# Designing a minibinder against a phage terminase small subunit

A helical glutamate, met by arginines from the starting binder, was the most distinctive residue of this site on the P27 family phage terminase small subunit from Bacillaceae. Around it lay a mixture of charged and hydrophobic side chains. Both the structures and the binding outcomes described here were computed from models of the complex, and none was measured.

Target sequence: MRVSDINKLRQELLKEYENDALKRAYVERYISFLKIDKKCDTDINKNGTMIWIVNGSQRFAKTNPAVTTKLEIAKKLERLEHLIGIAAEPEAPPPKEEKKNKRKSSLI

Starting binder, 94 residues: SFKELAAAFIDLFHEQLKKSNLSQDDKTQLKVAIYSLRRAARIAGLLEPGKGAEGFRPVLNFLESFEKKTKDPDDKRRLRYLIRQAKEVIKKLS

Co-folded model of the target and the binder:
Amino acid sequence: MRVSDINKLRQELLKEYENDALKRAYVERYISFLKIDKKCDTDINKNGTMIWIVNGSQRFAKTNPAVTTKLEIAKKLERLEHLIGIAAEPEAPPPKEEKKNKRKSSLI
Amino acid sequence: SFKELAAAFIDLFHEQLKKSNLSQDDKTQLKVAIYSLRRAARIAGLLEPGKGAEGFRPVLNFLESFEKKTKDPDDKRRLRYLIRQAKEVIKKLS
């Protein structure tokens, strides 16, 4: 995702929460993590998912730290998506729109 | 559709995560791919369709890494097919 798309997403999300300081803070944190996630992708595209590590006289391949950082950020991003309210679970094949509408009490 | 393709890869990767013979490095990369695809599907619903295509970048990175380590010719061939599909998604939708 390009930086311009991240900035557009920021504006779209903040429009929903003009008067909610807590939600706006969650959005800003979410956007900050997305930008870090993109920097990790840039590193991985340049250096690969595995890198050589030298420890004294030994060399071995290990997961690029950018991959590990992406995993840690991914968990934080998912939590922030829930806190913001954009983490809709994928509907199972049987769920219907009418369930969501009138089953509002069942979504408690 | 993009969301359907993302869901198919997510299901495939969840099945691969259950295998006990995967290294921790491979499991880490698979988890990253799953999270990236889910996020891409969510963002595609909030923005224009296709803006999530870069969510296939971690999928491509994993598939290329795993194909290099795979020795079975049939498995390599299947992985190369999946690599081609991921590349086409990124190319057509970026």

A script chose the replacements. Each design was made from the best one so far, called the reference, and compared with it. Replacements were carried forward only when their design became the new reference.

## 1. Q29N + Y35P

On binder helix 2, Q29 rested against target T49, and Y35 lay across target L71, A74, K75 and E78. With Q29N + Y35P introduced, the predicted affinity for the target fell. The binder moved, N29 only grazed T49, and P35 reached just A74. Proline lacks the broad aromatic face of tyrosine and tends to bend helices, which probably hurt, although the shorter side chain at 29 may have contributed.

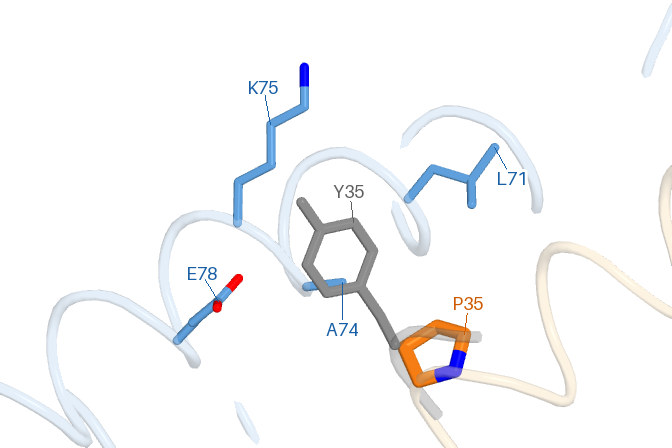
Y35P is shown with the old side chain in gray, the new one in orange, and target L71, A74, K75 and E78 in blue. Throughout, dashed lines are the polar contacts of just the one model drawn; the text counts only contacts that most of the models share.

## 2. D25G + S94T

Binder D25, on helix 2, touched target M50 and hydrogen-bonded to target T63, while the terminal S94 brushed target R2. In the D25G + S94T variant, the modelled interaction was preserved. Neither new residue held a contact, but the binder resettled, with its Q29 bonding to T63 and its S36 to target K70. These bonds may have made up for the missing aspartate.

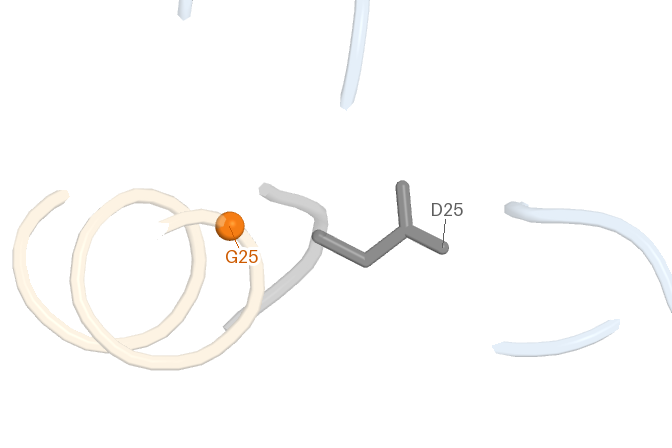
D25G is shown with the old binder laid onto the new pose and no target residue near enough to draw.

## 3. R39K + E48T

Binder R39, on helix 2, leaned on target L77 and formed a salt bridge with target E81; the binder's loop residue E48 skimmed target K8. According to the prediction, R39K + E48T bound worse than the reference. In an altered pose, K39 met target L34 and D37, close to the like charge of target K70, and T48 hydrogen-bonded to K8. Positive charge alone may not substitute for arginine's reach toward E81.

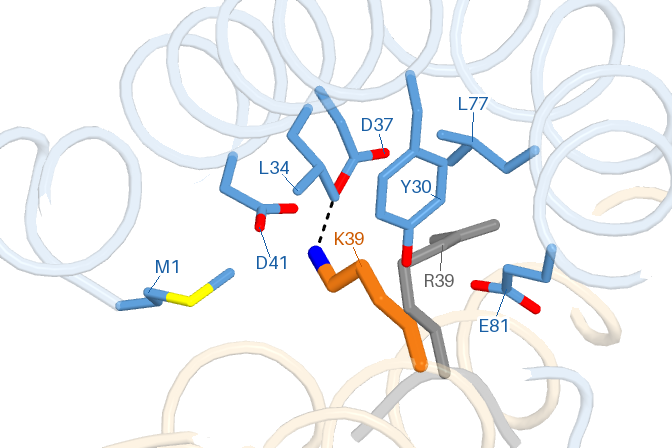
R39K is shown among target residues including L34, D37, L77 and E81.

## 4. L47N + S94N

Binder L47, in the loop after helix 2, nestled against target K8 and L9, and S94 lightly touched target R2. Predicted binding after L47N + S94N deteriorated sharply. The binder could not be placed reliably, so its new contacts were unknown. A polar amide would be a poor partner for L9, which makes the loss of leucine the more plausible cause.

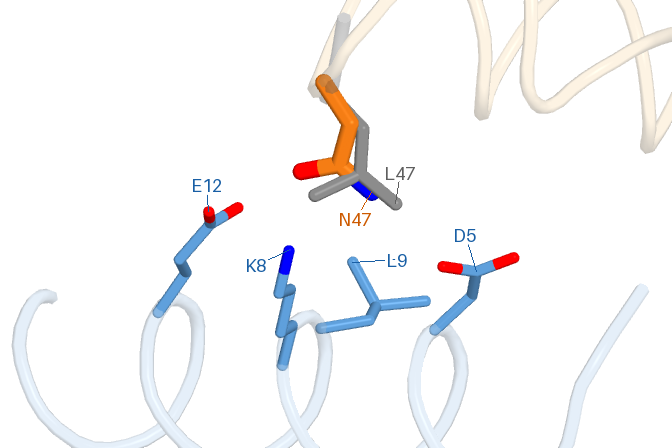
L47N is shown beside target D5, K8, L9 and E12.

## 5. Q29M + K69R

Binder Q29 sat against target T49, while K69, on helix 3, had no lasting partner. After Q29M + K69R, the binder was expected to bind more tightly, and this design became the reference. M29 touched both T49 and target V67, and R69 remained free. Binder R38 and R42 also gained salt bridges to target E89, and binder A41 met target P90. A flexible nonpolar side chain probably suited the surface around T49, though neither replacement was tested alone.

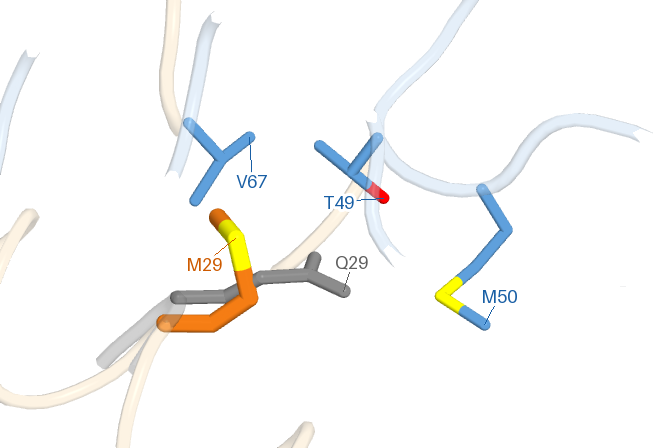
Q29M is shown with target T49, M50 and V67.

## 6. R39T + E54Y

Binder R39 engaged target L77 and E81. E54, on binder helix 3, hydrogen-bonded to the backbone of target M1, near the like charge of target D5. In terms of predicted binding, R39T + E54Y made the binder far inferior to the reference. T39 scarcely reached target L34 and L77, Y54 only skimmed target M1 and R2, and the displaced binder lost the contacts of its D25. Threonine is short and neutral, so the missing bridge to E81 was a likely contributor.

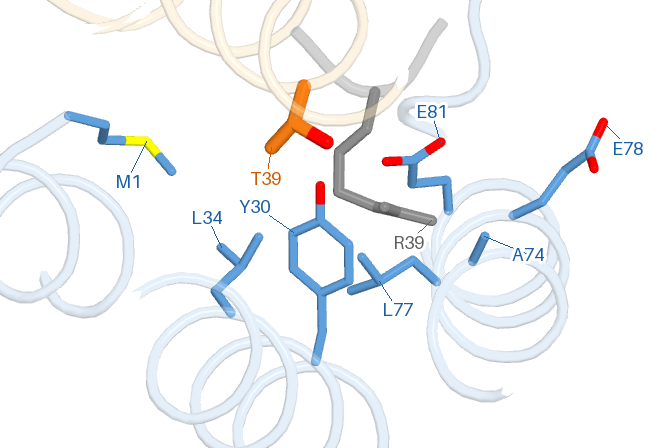
R39T is shown among target residues including L34, L77 and E81.

## 7. R38H + R57T

Binder R38, on helix 2, paired with target E89, and R57, on helix 3, grazed target N45. With R38H + R57T introduced, the computed affinity fell steeply. Neither new residue kept a contact, and binder A41 and R42 lost interactions with the target loop at A88 to P90. Histidine, shorter than arginine and mostly uncharged, may have been less able to hold that acidic stretch nearby.

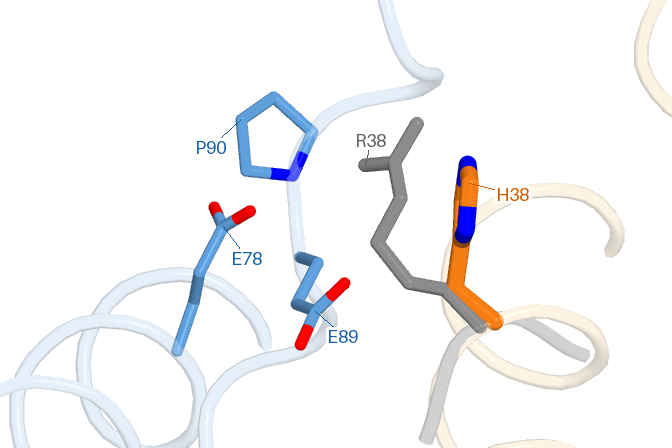
R38H is shown with target E78, E89 and P90.

## 8. M29K + R42P

Binder M29 touched target T49 and V67. Farther along helix 2, R42 formed salt bridges with target E78, E81 and E89, lay against target A87 and bonded to the backbone of target A88. In the M29K + R42P variant, the predicted interaction was greatly weakened. No dependable pose emerged. Proline presumably both strained the helix and left the glutamates without a central partner, while the lysine may have added its own cost.

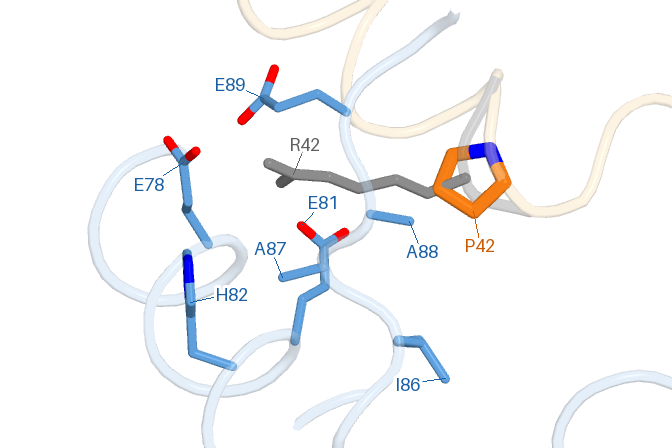
R42P is shown on the earlier design's pose, among target residues including E78, E81, A88 and E89.

## 9. M29K + R38V

In the reference, binder M29 lay against target T49 and V67, and binder R38 bridged to target E89. According to the prediction, M29K + R38V bound worse than the reference. K29 retained only T49, V38 had no stable partner, and a change of pose drew binder Y35 away from target L71 and A74. Adding charge at a largely nonpolar patch and removing it beside an acidic one could both have been unfavorable.

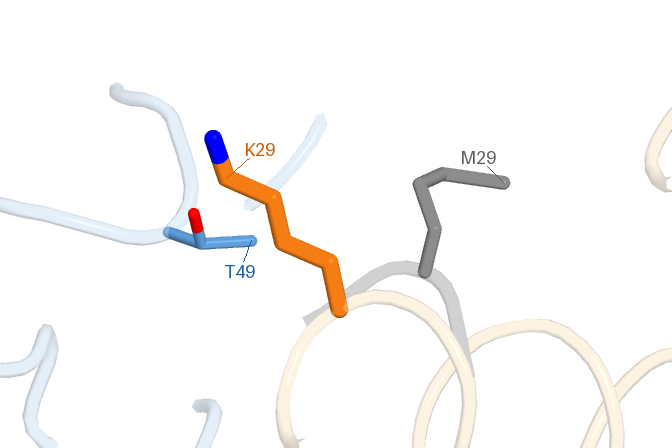
M29K is shown beside target T49, with the old binder laid onto the new pose.

## 10. R38N + P58R

Binder R38 paired with target E89, and P58, on helix 3, rested on target D41. Modelled binding after R38N + P58R deteriorated severely. The placement of the binder was too uncertain for contacts to explain the result. Every design that replaced R38 had now fared worse, suggesting that arginine was useful there, although each carried a second replacement.

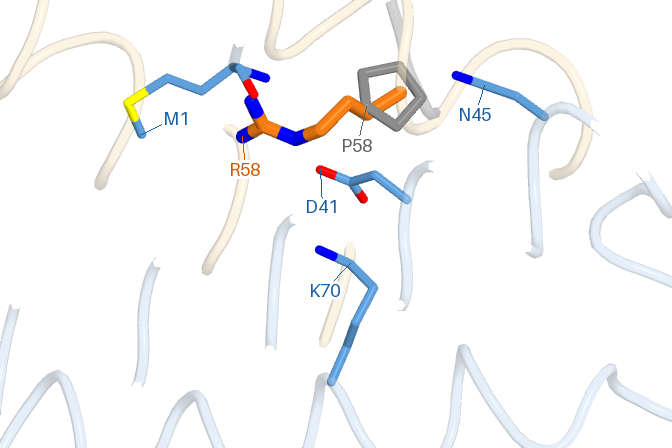
P58R is shown with target M1, D41, N45 and K70.

## 11. Q16M + N61K

Neither Q16, on binder helix 1, nor N61, on helix 3, consistently touched the target in the reference. After Q16M + N61K, the binder was predicted to bind more tightly, and this design became the reference. M16 stayed out of contact, and K61 only brushed target N45. In the new pose, binder M29 traded target V67 for M50, and binder R42 pressed against target E81 and bonded to the backbone of target I86. The bridge from binder R38 to target E89 was lost, so that particular pairing seemed dispensable. The new residues' own contacts did not explain the gain.

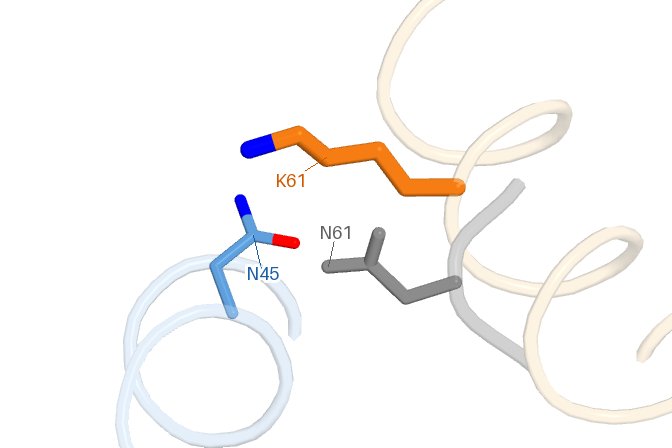
N61K is shown beside target N45, with the old binder laid onto the new pose.

## 12. S36A + G52R

Binder S36, on helix 2, grazed target K70, while G52, on helix 3, had no regular contact. In terms of predicted binding, S36A + G52R made the binder superior to the reference, which it replaced. Neither new residue engaged the target, but the binder resettled, bringing its A6 and R38 onto target P90 and its R42 into a salt bridge with target E78. Alanine and arginine favor helices more than serine and glycine do, so firmer helices are one possible explanation.

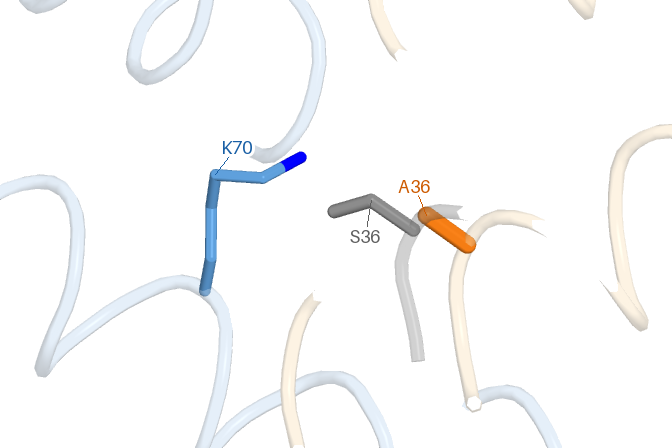
S36A is shown beside target K70.

## 13. Y35A + A44K

Binder Y35 covered target L71, A74, K75 and E78, whereas A44, late in helix 2, had no lasting contact. With Y35A + A44K introduced, the predicted affinity fell sharply. A35 hardly reached A74, K44 found no partner, and the binder shifted, parting its A6 and R38 from target P90. A methyl group cannot cover the surface that a ring does, but K44 could also have caused the decline.

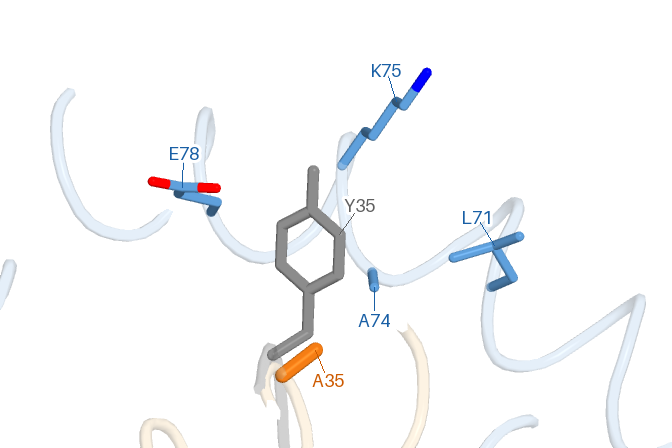
Y35A is shown with target L71, A74, K75 and E78.

## 14. A44K + E54D

Binder A44 stood clear of the target. Binder E54 lay against target M1, with a hydrogen bond between their backbones, and close to target D5. In the A44K + E54D variant, the computed interaction was much weakened. K44 skimmed target I86, and the repositioned binder lost contacts with target P90. D54 gave up M1 yet stayed near D5, so the shorter acid may have kept the repulsion without the benefit.

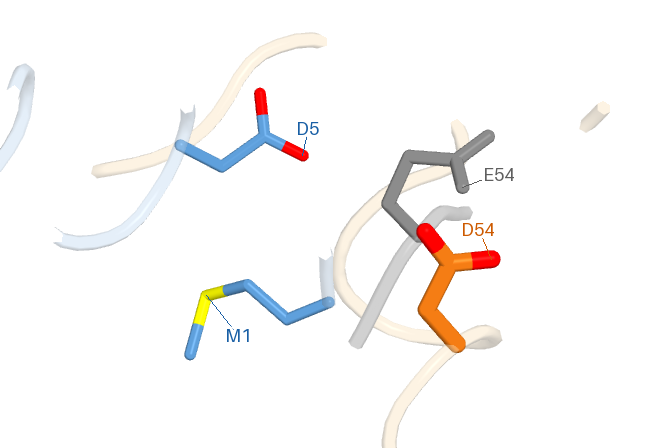
E54D is shown with target M1 and D5.

## 15. A44K + P49K

Neither A44 nor P49, in the binder loop after helix 2, held a target contact. According to the prediction, A44K + P49K bound far worse than the reference. K49 remained free, while K44 bonded to the backbone at target G85 and I86 and lay along I86 to A88. The pose changed, however, separating binder A6, D25 and M29 from target P90, T63 and M50, respectively. The lysine's new contacts apparently came at the expense of the wider fit.

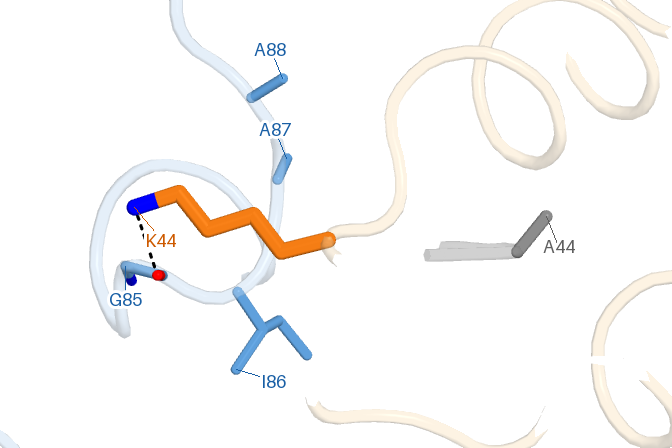
A44K is shown with target G85, I86, A87 and A88, with the old binder laid onto the new pose.

## 16. A7D + R42Y

Binder A7, on helix 1, touched target P90 and A92. Binder R42 bridged target E78, E81 and E89 and held the target loop from I86 to A88. Predicted binding after A7D + R42Y deteriorated greatly. In a shifted pose, D7 made no stable contact, and Y42 met I86 and A88 but none of the glutamates. Neutral tyrosine cannot form those salt bridges, and aspartate probably suited the nonpolar P90 and A92 poorly.

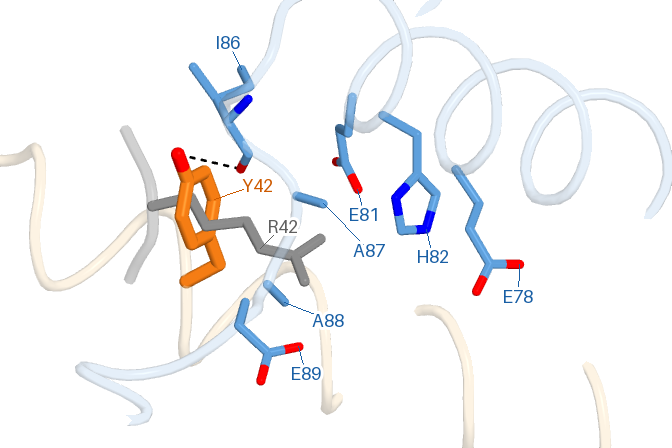
R42Y is shown among target residues including E78, E81, I86, A88 and E89.

## 17. A44K + P58L

Binder A44 had no target partner, and binder P58 sat against target D41. After A44K + P58L, the binder was expected to bind far more loosely. K44 settled on target I86 and A87, and L58 met target K70 instead of D41. As the binder moved, it lost contacts with target P90 and the bond from its R39 to the backbone of target A74. Either larger side chain could have forced the rearrangement.

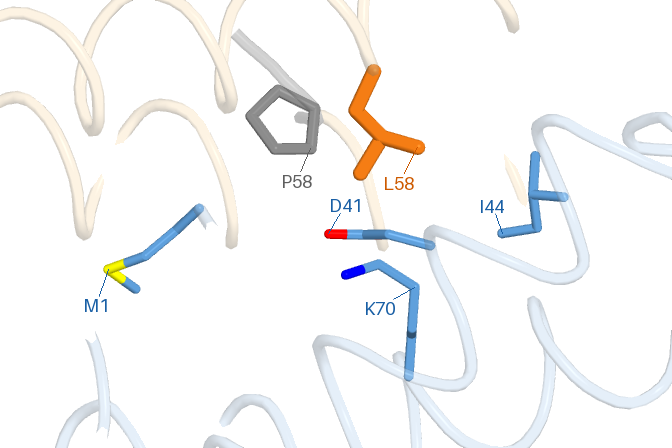
P58L is shown with target M1, D41, I44 and K70.

## 18. S1G + A44K

Neither the binder's first residue, S1, nor its A44 touched the target steadily. In terms of modelled binding, S1G + A44K made the binder far inferior to the reference. G1 stayed free, K44 grazed target I86, and binder A6 and R38 again slid off target P90. A44K was never tested alone, but its partner here was mild, and all five designs containing it fared far worse. A long, charged side chain at 44 probably disturbed the seating of the target loop.

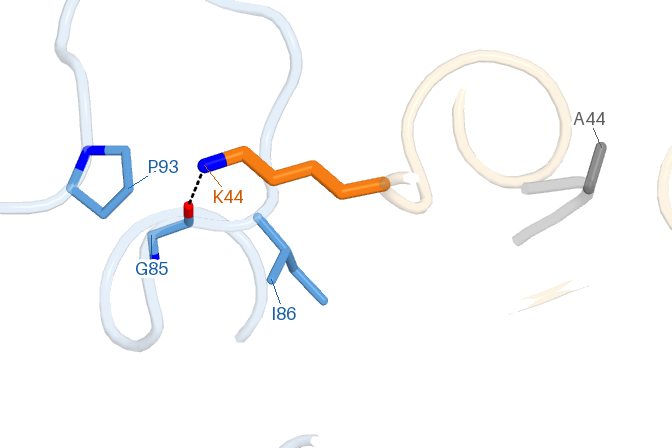
A44K is shown with target G85, I86 and P93.

## 19. E48Q + K61P

The binder's loop residue E48 lay against target K8 and formed a salt bridge with it, while binder K61 brushed target N45. With E48Q + K61P introduced, the predicted affinity held steady, and the reference was kept. Q48 still touched K8 without the charge pairing, and P61 still grazed N45. Neither that salt bridge nor the lysine at 61 appeared essential, and this part of helix 3 seemed to tolerate even proline.

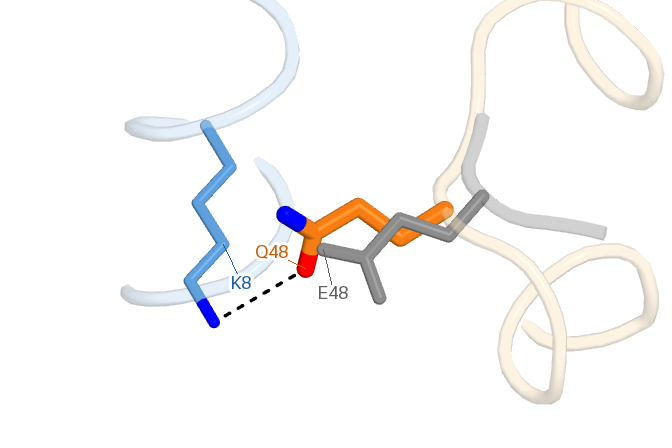
E48Q is shown beside target K8.

## The final design

Design 12 was the best overall, carrying Q16M + Q29M + S36A + G52R + N61K + K69R. It was predicted to bind far better than the starting binder, and its interface was modelled with confidence.

Final sequence: SFKELAAAFIDLFHEMLKKSNLSQDDKTMLKVAIYALRRAARIAGLLEPGKRAEGFRPVLKFLESFEKRTKDPDDKRRLRYLIRQAKEVIKKLS

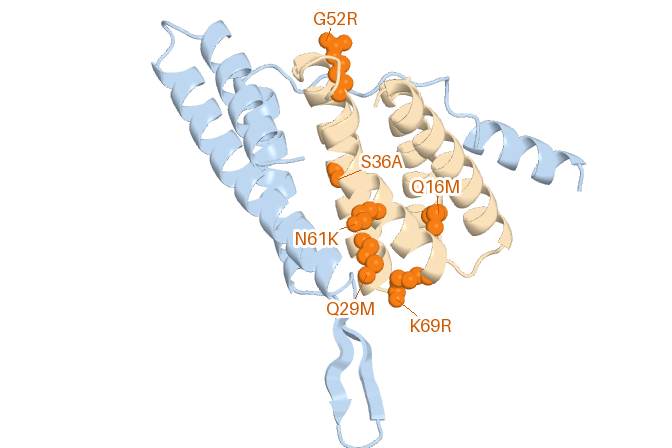
The whole final complex is shown with the target in pale blue, the binder in pale orange, and the side chains that differ from the start as orange spheres.

## What this target wants from a binder

The predictions favored an interface carried by binder helix 2, with arginines at 38, 39 and 42 facing the acidic cluster of target E78, E81 and E89. Beside them, they favored a broad aromatic side chain at 35, lying over target L71 to E78, and methionine at 29, against target T49 and M50. Hydrophobic binder residues completed this face, with V32 on target K70 and L71, and I43, L46 and L47 around target M1, L9 and I86.

At the edges, the favored design kept small nonpolar residues at binder 6 and 7 against target P90, glutamate at 54 against target M1, and proline at 58 against target D41. Its helix-favoring residues at 36 and 52 may have helped indirectly, while binder positions 25, 48, 61 and 94 each tolerated a change.

Because replacements came in pairs, their individual effects remained inferences. With that limit, the predictions argued against replacing the arginines at 38, 39 or 42, putting proline at 35 or 42, shrinking 35, adding charge at 7 or 29, or making 47 polar. Most consistently, they favored alanine over lysine at 44, even when the lysine made new contacts of its own.